# Mutating a nanobody against an acylphosphatase

The target was an acylphosphatase from Eubacteriales.

Target sequence: MIRKHVIVRGRVQGVGFRYITSSIASKYHVTGWVRNEYDGSVEIEVQGPEHRVEMFLNELGQGYRFARIDSMDVTEIPTINALKEQQFRIRH

Starting nanobody, numbered sequentially along the chain: EVQLQASGGGLVQAGGSLRLSCAASRSLFSFILMGWYRQAPGKQRELVASINDKGSTYYPDSVKGRFAISRDNAENTVYLQMNSLKPEDTAVYYCNTLTRRGITFWGQGTQVTVSS

Structure prediction before any mutation:
Amino acid sequence: MIRKHVIVRGRVQGVGFRYITSSIASKYHVTGWVRNEYDGSVEIEVQGPEHRVEMFLNELGQGYRFARIDSMDVTEIPTINALKEQQFRIRH
Amino acid sequence: EVQLQASGGGLVQAGGSLRLSCAASRSLFSFILMGWYRQAPGKQRELVASINDKGSTYYPDSVKGRFAISRDNAENTVYLQMNSLKPEDTAVYYCNTLTRRGITFWGQGTQVTVSS
């Protein structure tokens, strides 16, 4: 189990990016959350087995029709108890 | 931008071996993840091997023990050694990378056909 903190910059707010992020998280069975930041970036925390988190990031990095990723800043952070977070949520 | 050129596919009899190559237009140090995927007709694309920038590898159970991913940083090339091939390994094989800027690039596919 690993946990990553991600800051996504680009054309990523107001374009459905948080919904796409949540969909990818469900596909790879990873937990965490995504939210918009006041500076126009999107913040993500994601937790799961190393290969699943890597597949999540790889698919996220493909971008989507109306969302253009210019960069992702990815850092490893301490895991949390998996029983405390059993799904991936959009936060506000 | 990153260009990836996959090669080494072909026709092989069951039990045989093939080695796929993925030549990158950039240093492999610019990637945090390198992987091989395959897609058979009518199937979803699936991961068959990955290697990250720490050297950690992953294989799904369907290929574990038969396939091996490696990299040659001097040649900017990622390899997939495929041994003990089975007809169910028949697919188009793709390589991809995730860059340190968080952007994913895909190579063109190379066909692998395993006959009995």
């Amino acid at each position: 189990m690993i946990r990553k903190h991600v800051i996504v910059r680009g054309r990523v707010q107001g374009v459905g990016f948080r919904y796409i992020t949540s969909s990818i998280a469900s596909k790879y069975h990873v937990t965490g959350w995504v939210r918009n930041e006041y500076d126009g970036s999107v913040e993500i925390e994601v937790q799961g087995p190393e290969h699943r988190v890597e597949m999540f990031l790889n698919e996220l990095g493909q971008g989507y029709r109306f969302a253009r990723i210019d960069s992702m800043d990815v850092t490893e952070i301490p895991t949390i108890n998996a029983l405390k977070e059993q799904q991936f949520r959009i936060r506000h | 931008e990153v260009q990836l050129q996959a090669s080494g596919g072909g026709l092989v009899q069951a039990g045989g071996s093939l080695r796929l190559s993925c030549a990158a237009s950039r240093s492999l140090f610019s990637f945090i993840l390198m992987g091989w995927y395959r897609q058979a007709p009518g199937k979803q694309r699936e991961l068959v091997a990955s290697i990250n920038d720490k050297g950690s590898t992953y294989y799904p159970d369907s290929v574990k023990g038969r396939f091996a991913i490696s990299r040659d940083n001097a040649e900017n090339t990622v390899y997939l050694q495929m041994n003990s091939l089975k007809p169910e390994d028949t697919a188009v094989y793709y390589c991809n990378t995730l860059t340190r800027r968080g952007i994913t690039f895909w190579g063109q596919g190379t066909q692998v056909t395993v006959s009995s």

Every structure and binding outcome below was predicted from a computer model of the interface, not measured.

1. Introducing S50W and I103S gave a large decline in predicted binding. In the starting binder, S50 in CDR2 grazed target E54, and I103 in CDR3 grazed target G61, I69 and D70. The candidate could not be placed reliably on the target. Tryptophan may have been too bulky for position 50, but the effects of the two mutations could not be separated.

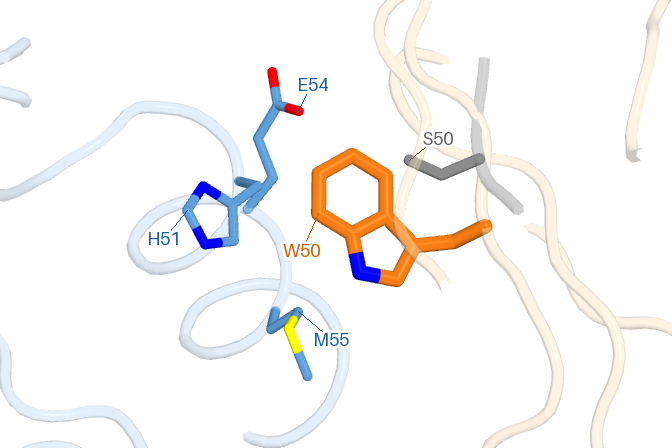
S50W near target H51, E54 and M55, with the old side chain gray, the new one orange and the target residues blue. Throughout, dashed lines are the polar contacts of just the one model drawn; the discussion ignores those that don't recur across predictions.

2. L33Y, compared with the starting design, produced looser modelled binding. The CDR1 leucine had rested against target E54. Tyrosine kept that contact and reached target N58, but binder T104 lost its hydrogen bond to the N58 backbone. The larger ring may have disturbed the fit nearby.

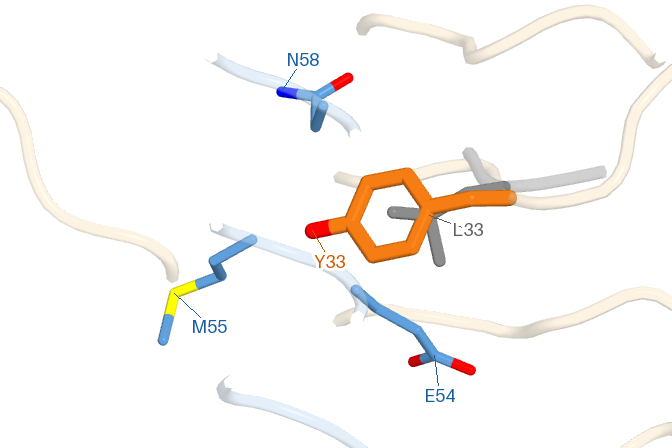
L33Y beside target E54, M55 and N58.

3. For L33Y with I103V, the model expected binding to fall. Tyrosine again lay against target E54 and N58, valine kept the faint contacts of isoleucine, and binder N52 gained packing on E54. Since L33Y had been unfavorable alone, it was the likelier cause.

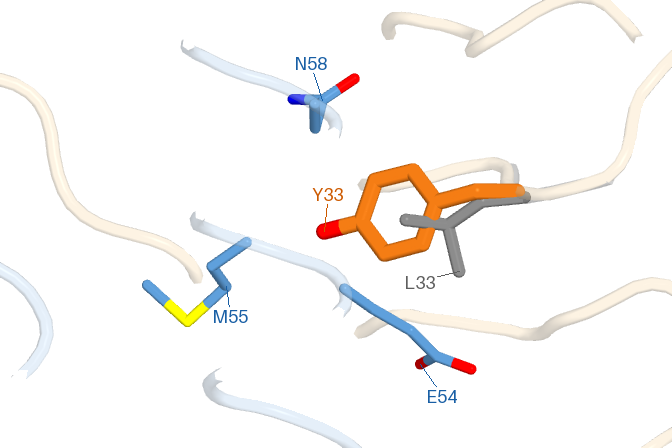
L33Y with target E54, M55 and N58 around it.

4. When the binder carried T104V, its predicted affinity fell. This CDR3 threonine had hydrogen-bonded to the backbone of target N58 and made a main-chain bond with target G61. Valine, similar in shape but lacking the hydroxyl, still packed against target N58, G61 and Q62. The hydrogen bonds disappeared, however, as did the packing of binder L98 on N58, and these losses probably mattered in this pose.

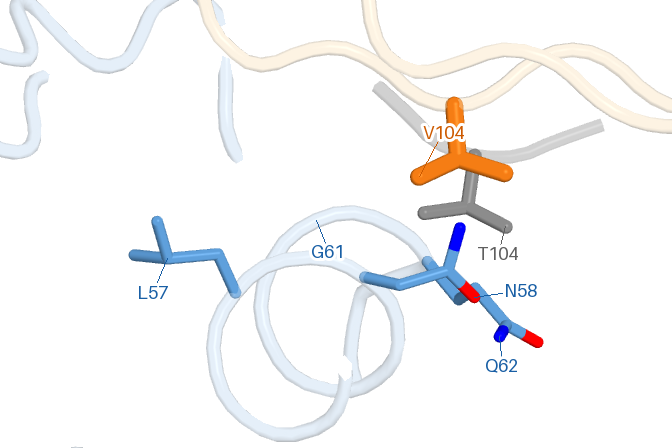
T104V among target L57, N58, G61 and Q62.

5. With L98I, the binder was predicted to bind far less tightly. L98 in CDR3 had sat against the helical target residues L57 and N58, and no dependable pose emerged with isoleucine. The two side chains have the same size but branch at different carbons, which suggested that shape mattered here as well as hydrophobicity.

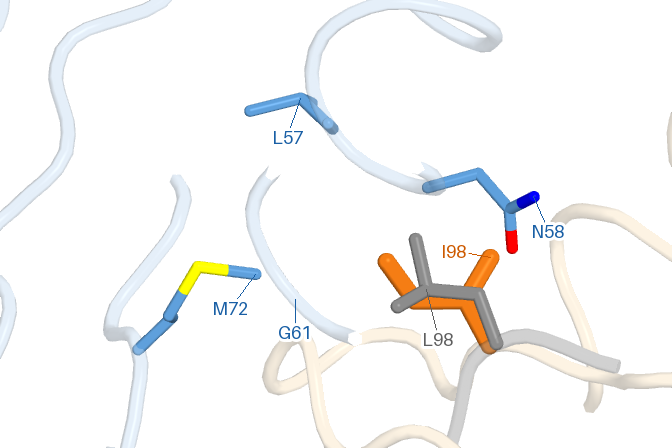
L98I near target L57, N58, G61 and M72.

6. Introducing S56E brought an improvement in predicted binding. The CDR2 serine had hydrogen-bonded to target E50, whereas glutamate lay against target H51, and the pose shifted. Binder I32 gained packing on target E54, and binder L33 on target M55 and N58. In exchange, binder L47, Y58 and L98 lost their packing on target M55, H51 and L57, respectively. The gain may have owed more to this rearrangement than to the charge. The candidate became the working design.

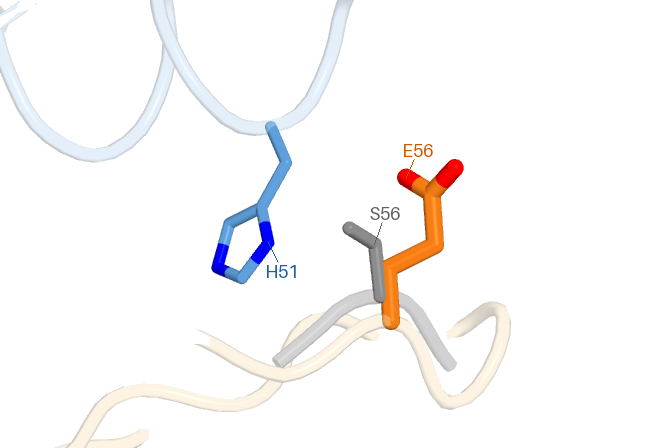
S56E beside target H51, with the old binder laid onto the new pose.

7. Y58G and L98Q, compared with the working design, produced much looser modelled binding. Binder Y58 had covered target M55, and binder L98 had pressed against target E54 and N58. The candidate had no trustworthy pose. Removing an aromatic ring and making the leucine polar plausibly cost nonpolar packing, although either change might have dominated.

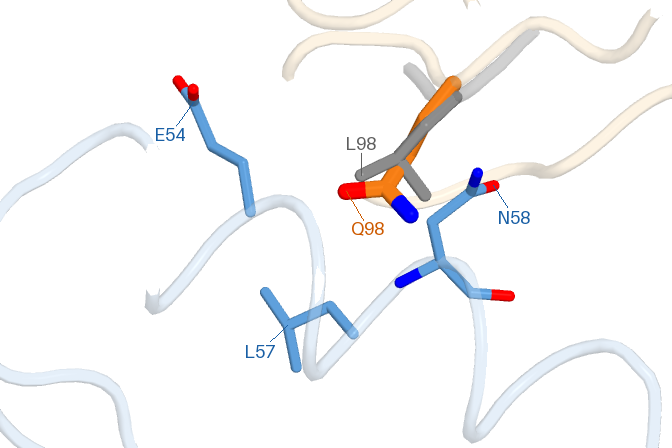
L98Q near target E54, L57 and N58, with the variant laid onto the earlier design's pose.

8. For G102Y with T104V, the model expected binding to rise. G102 in CDR3 had only brushed target M72 and V74. Tyrosine packed against target L57 and V74 and hydrogen-bonded to target K4, a suitable use of a nonpolar ring with a polar tip. Binder T104 had retained only faint contact with target N58 and G61 in the shifted pose, so valine now packed there with no hydrogen bond to forfeit, unlike in candidate 4. Binder L98 lost its packing on target E54. Both mutations joined S56E in the working design, their separate contributions unresolved.

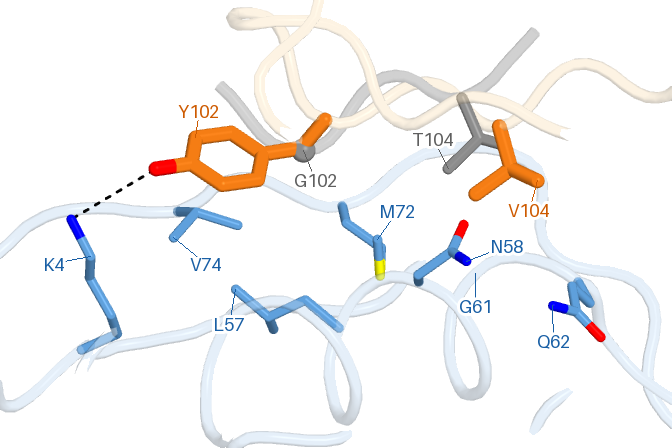
G102Y and T104V among target K4, L57, N58, G61 and V74.

9. When the binder carried S50Q, its predicted affinity fell sharply. In the working design, S50 hydrogen-bonded to target H51 and lay against target M55, and glutamine kept only the packing. Binder Y37 gained a hydrogen bond to target N58, but binder Y102 lost its bond to target K4, and binder L47 its packing on target Y28. The longer side chain seemed to unsettle the interface well beyond its own site.

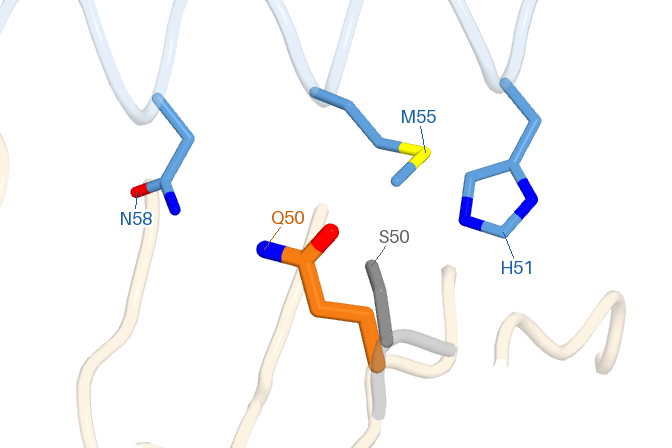
S50Q beside target H51, M55 and N58.

10. With L98Q and Y102W, the binder appeared in the model to bind less tightly. Glutamine stayed against target N58 and hydrogen-bonded to the backbone of target L57 and N58, while binder Y37 also bonded to N58. Tryptophan covered target E54, L57 and V74 but made no bond to target K4. That loss, or the cost of burying a polar amide, may have outweighed the added contacts.

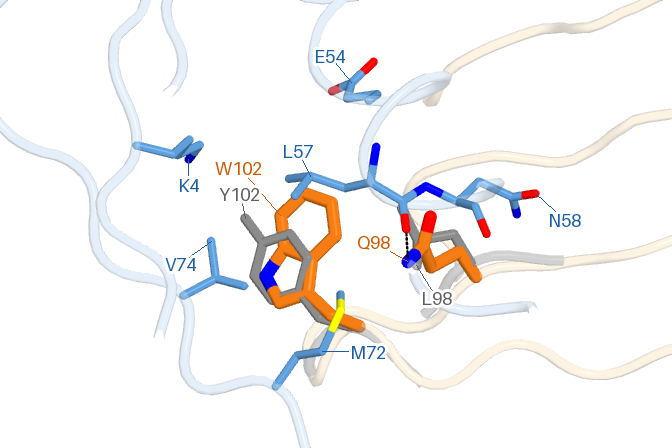
Y102W and L98Q among target K4, E54, L57, N58 and V74.

11. Introducing E56Q and T57L gave no appreciable shift in predicted binding. Glutamine preserved the packing on target H51 and removed a negative charge close to target E50. Leucine, like the threonine before it, scarcely reached H51. The charge at binder position 56 therefore seemed dispensable, and neither mutation was kept.

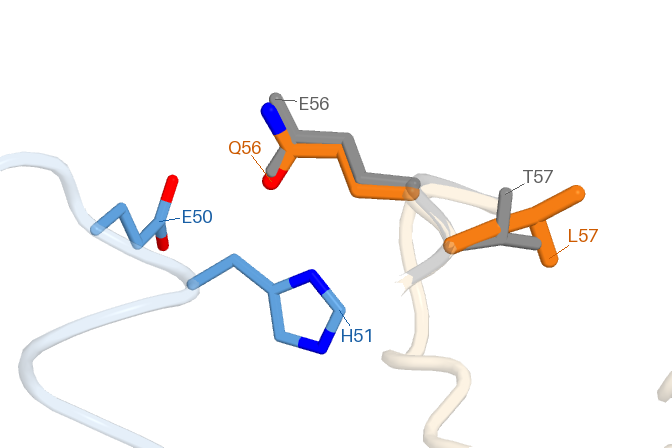
E56Q and T57L near target E50 and H51.

12. Y58R and Y102F, set against the working design, produced far looser modelled binding. No reliable pose was found. Arginine put a charge where binder Y58 had met the nonpolar target M55, and phenylalanine lacked the hydroxyl with which binder Y102 could bond to target K4. Either change could have been responsible.

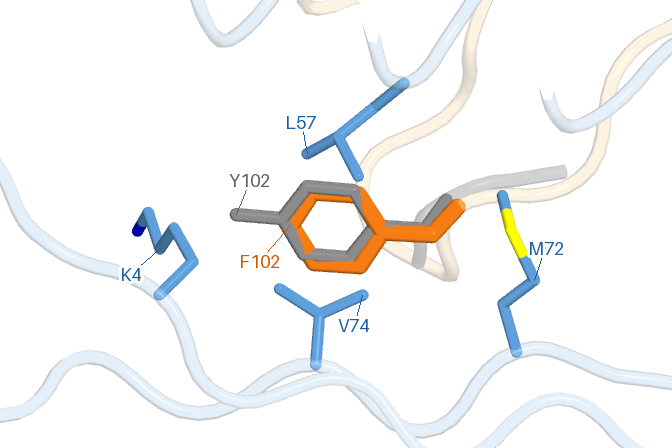
Y102F near target K4, L57, M72 and V74.

13. For S50N, the model expected binding to hold. Asparagine preserved both the hydrogen bond to target H51 and the contact with target M55, although binder L33 lost its packing on target E54. Taken with S50Q, this suggested that the position accepted a polar side chain provided it was short. The working design retained serine.

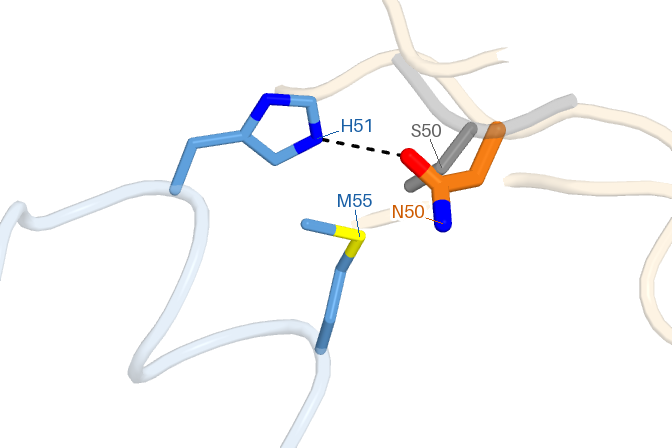
S50N beside target H51 and M55.

14. When the binder carried N96P, its predicted affinity dropped steeply. N96, at the base of CDR3, had hydrogen-bonded to target N58, and the candidate could not be positioned with confidence. Proline lacks the side-chain amide and restricts the backbone, so it may have both removed the bond and distorted the loop.

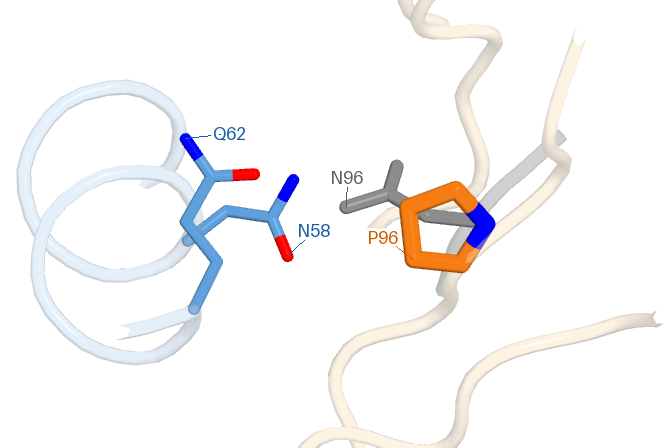
N96P near target N58 and Q62.

15. With T57N and Y102G, the binder was predicted to bind much less tightly. Position 57 remained at the fringe of target H51. Glycine gave up the bond to target K4 and the packing on target L57 and V74, and binder V104 lost its packing on target N58 and G61. Binder R100 also came near the like-charged K4. New contacts from binder Y37 to target N58 and binder L98 to target E54 did not compensate. Loss of the tyrosine was the likelier cause, though it was not tested alone.

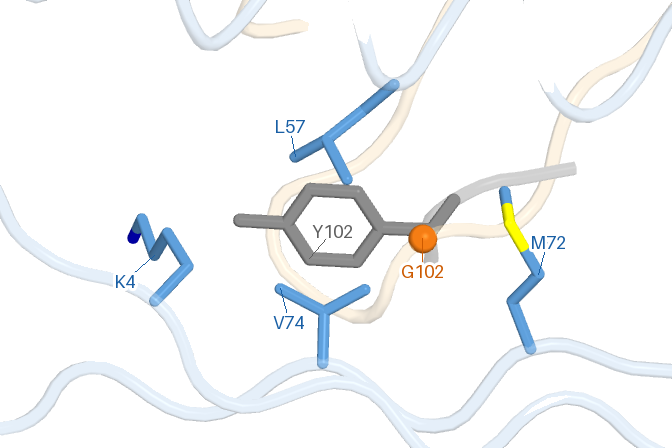
Y102G with target K4, L57, M72 and V74 around it.

16. Introducing E56S and Y102A led to a decline in predicted binding. Serine stayed against target H51 and added hydrogen bonding to it. Alanine packed on target M72 and V74 but no longer engaged target L57 or K4, which suggested that a methyl group could replace only part of the tyrosine's role.

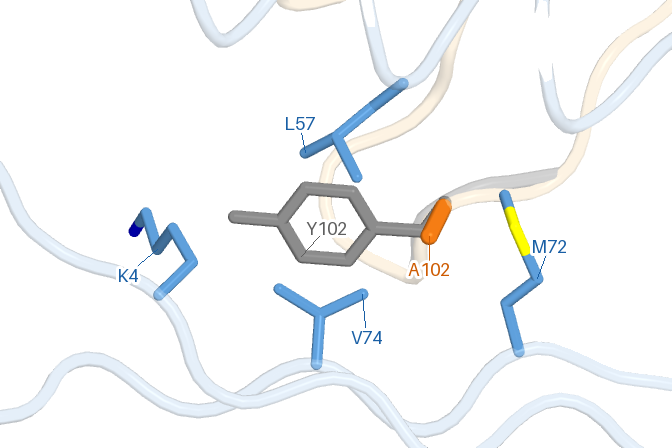
Y102A beside target K4, L57, M72 and V74.

17. S50K and N52D, compared with the working design, produced much looser modelled binding. Binder S50 had hydrogen-bonded to target H51, while binder N52 had rested on H51 and bonded to target E54. The candidate yielded no credible pose. Lysine may have been too long for its site, and aspartate may have been repelled by E54.

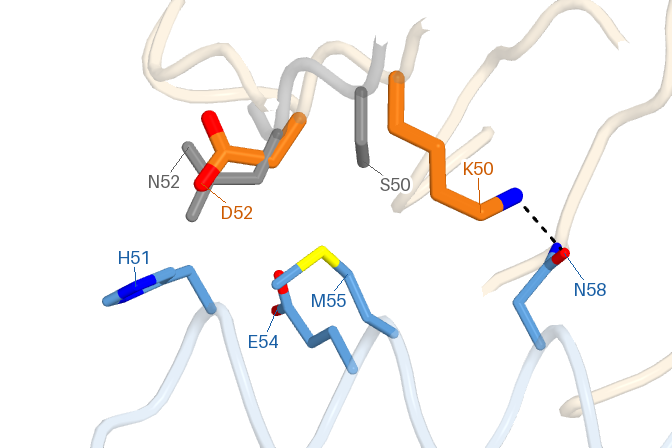
S50K and N52D among target H51, E54, M55 and N58.

18. For L98P, the model expected binding to fall a long way. The leucine had packed against target N58, and with proline the binder's placement was too uncertain to assign contacts. Proline probably could not reproduce the shape of leucine and may also have bent CDR3.

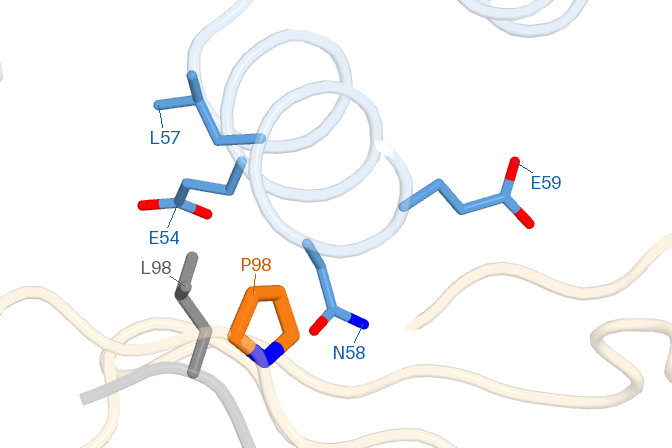
L98P near target E54, L57, N58 and E59, with the variant laid onto the earlier design's pose.

19. When the binder carried E56S alone, its predicted affinity held about steady. Serine packed against target H51, hydrogen-bonded to it, and removed the like charge near target E50. This pointed to Y102A as the cause of the decline in candidate 16. It also implied that glutamate, helpful in candidate 6, was no longer needed, a difference the contacts did not fully explain. The working design kept E56.

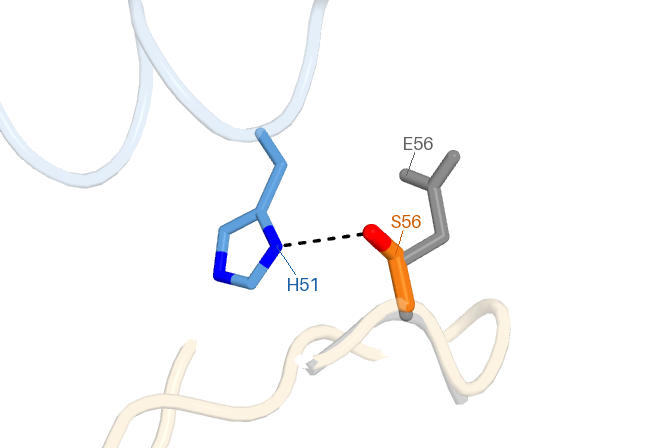
E56S beside target H51.

The best design overall was candidate 8, which carried S56E, G102Y and T104V. It was predicted to bind far better than the starting nanobody, and its interface was modelled with confidence.

Final sequence: EVQLQASGGGLVQAGGSLRLSCAASRSLFSFILMGWYRQAPGKQRELVASINDKGETYYPDSVKGRFAISRDNAENTVYLQMNSLKPEDTAVYYCNTLTRRYIVFWGQGTQVTVSS

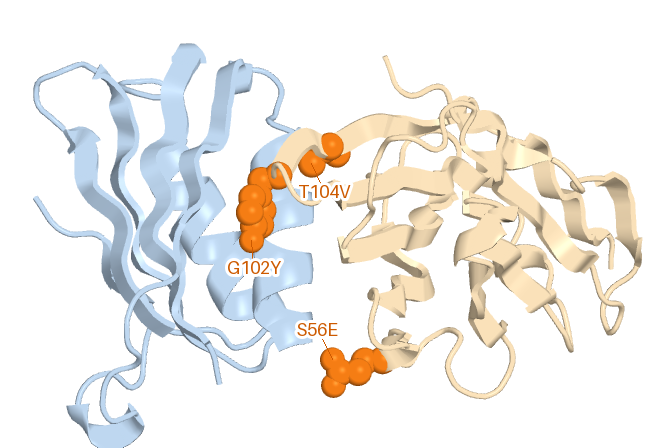
The whole final complex, with the target pale blue, the binder pale orange and the side chains that differ from the start as orange spheres.

The predictions favored a binder that covered the target's helical face from E50 to Q62 and reached the strand residues K4 and V74. In CDR3, they favored tyrosine at 102, with a ring for target L57 and V74 and a hydroxyl for target K4. Around target N58, they favored a hydrogen-bonding asparagine at binder position 96 and leucines at 33 and 98. Valine at 104 was unfavorable in the starting pose and formed part of a gain only after the shift, alongside Y102.

In CDR2, the preferred designs had a short polar residue, serine or asparagine, at 50 to bond with target H51. They also retained binder N52 for target E54 and binder Y58 for target M55, although neither was mutated alone, while position 56 ultimately tolerated glutamate, glutamine or serine. Untested contacts in the final model included a salt bridge from binder K54 to target E50, hydrogen bonding from framework Y37 to target E59 and Q62, and packing of framework L47 and W106 on target Y28 and Q62, respectively.

The predictions disfavored long or bulky side chains at binder position 50, tyrosine at 33, proline at 96 or 98, and even isoleucine at 98. Every candidate that replaced Y102 also fared worse, though each carried a second mutation. Added contacts did not by themselves improve predicted binding, which appeared to depend more on side chains that fitted their sites without disturbing the rest of the interface.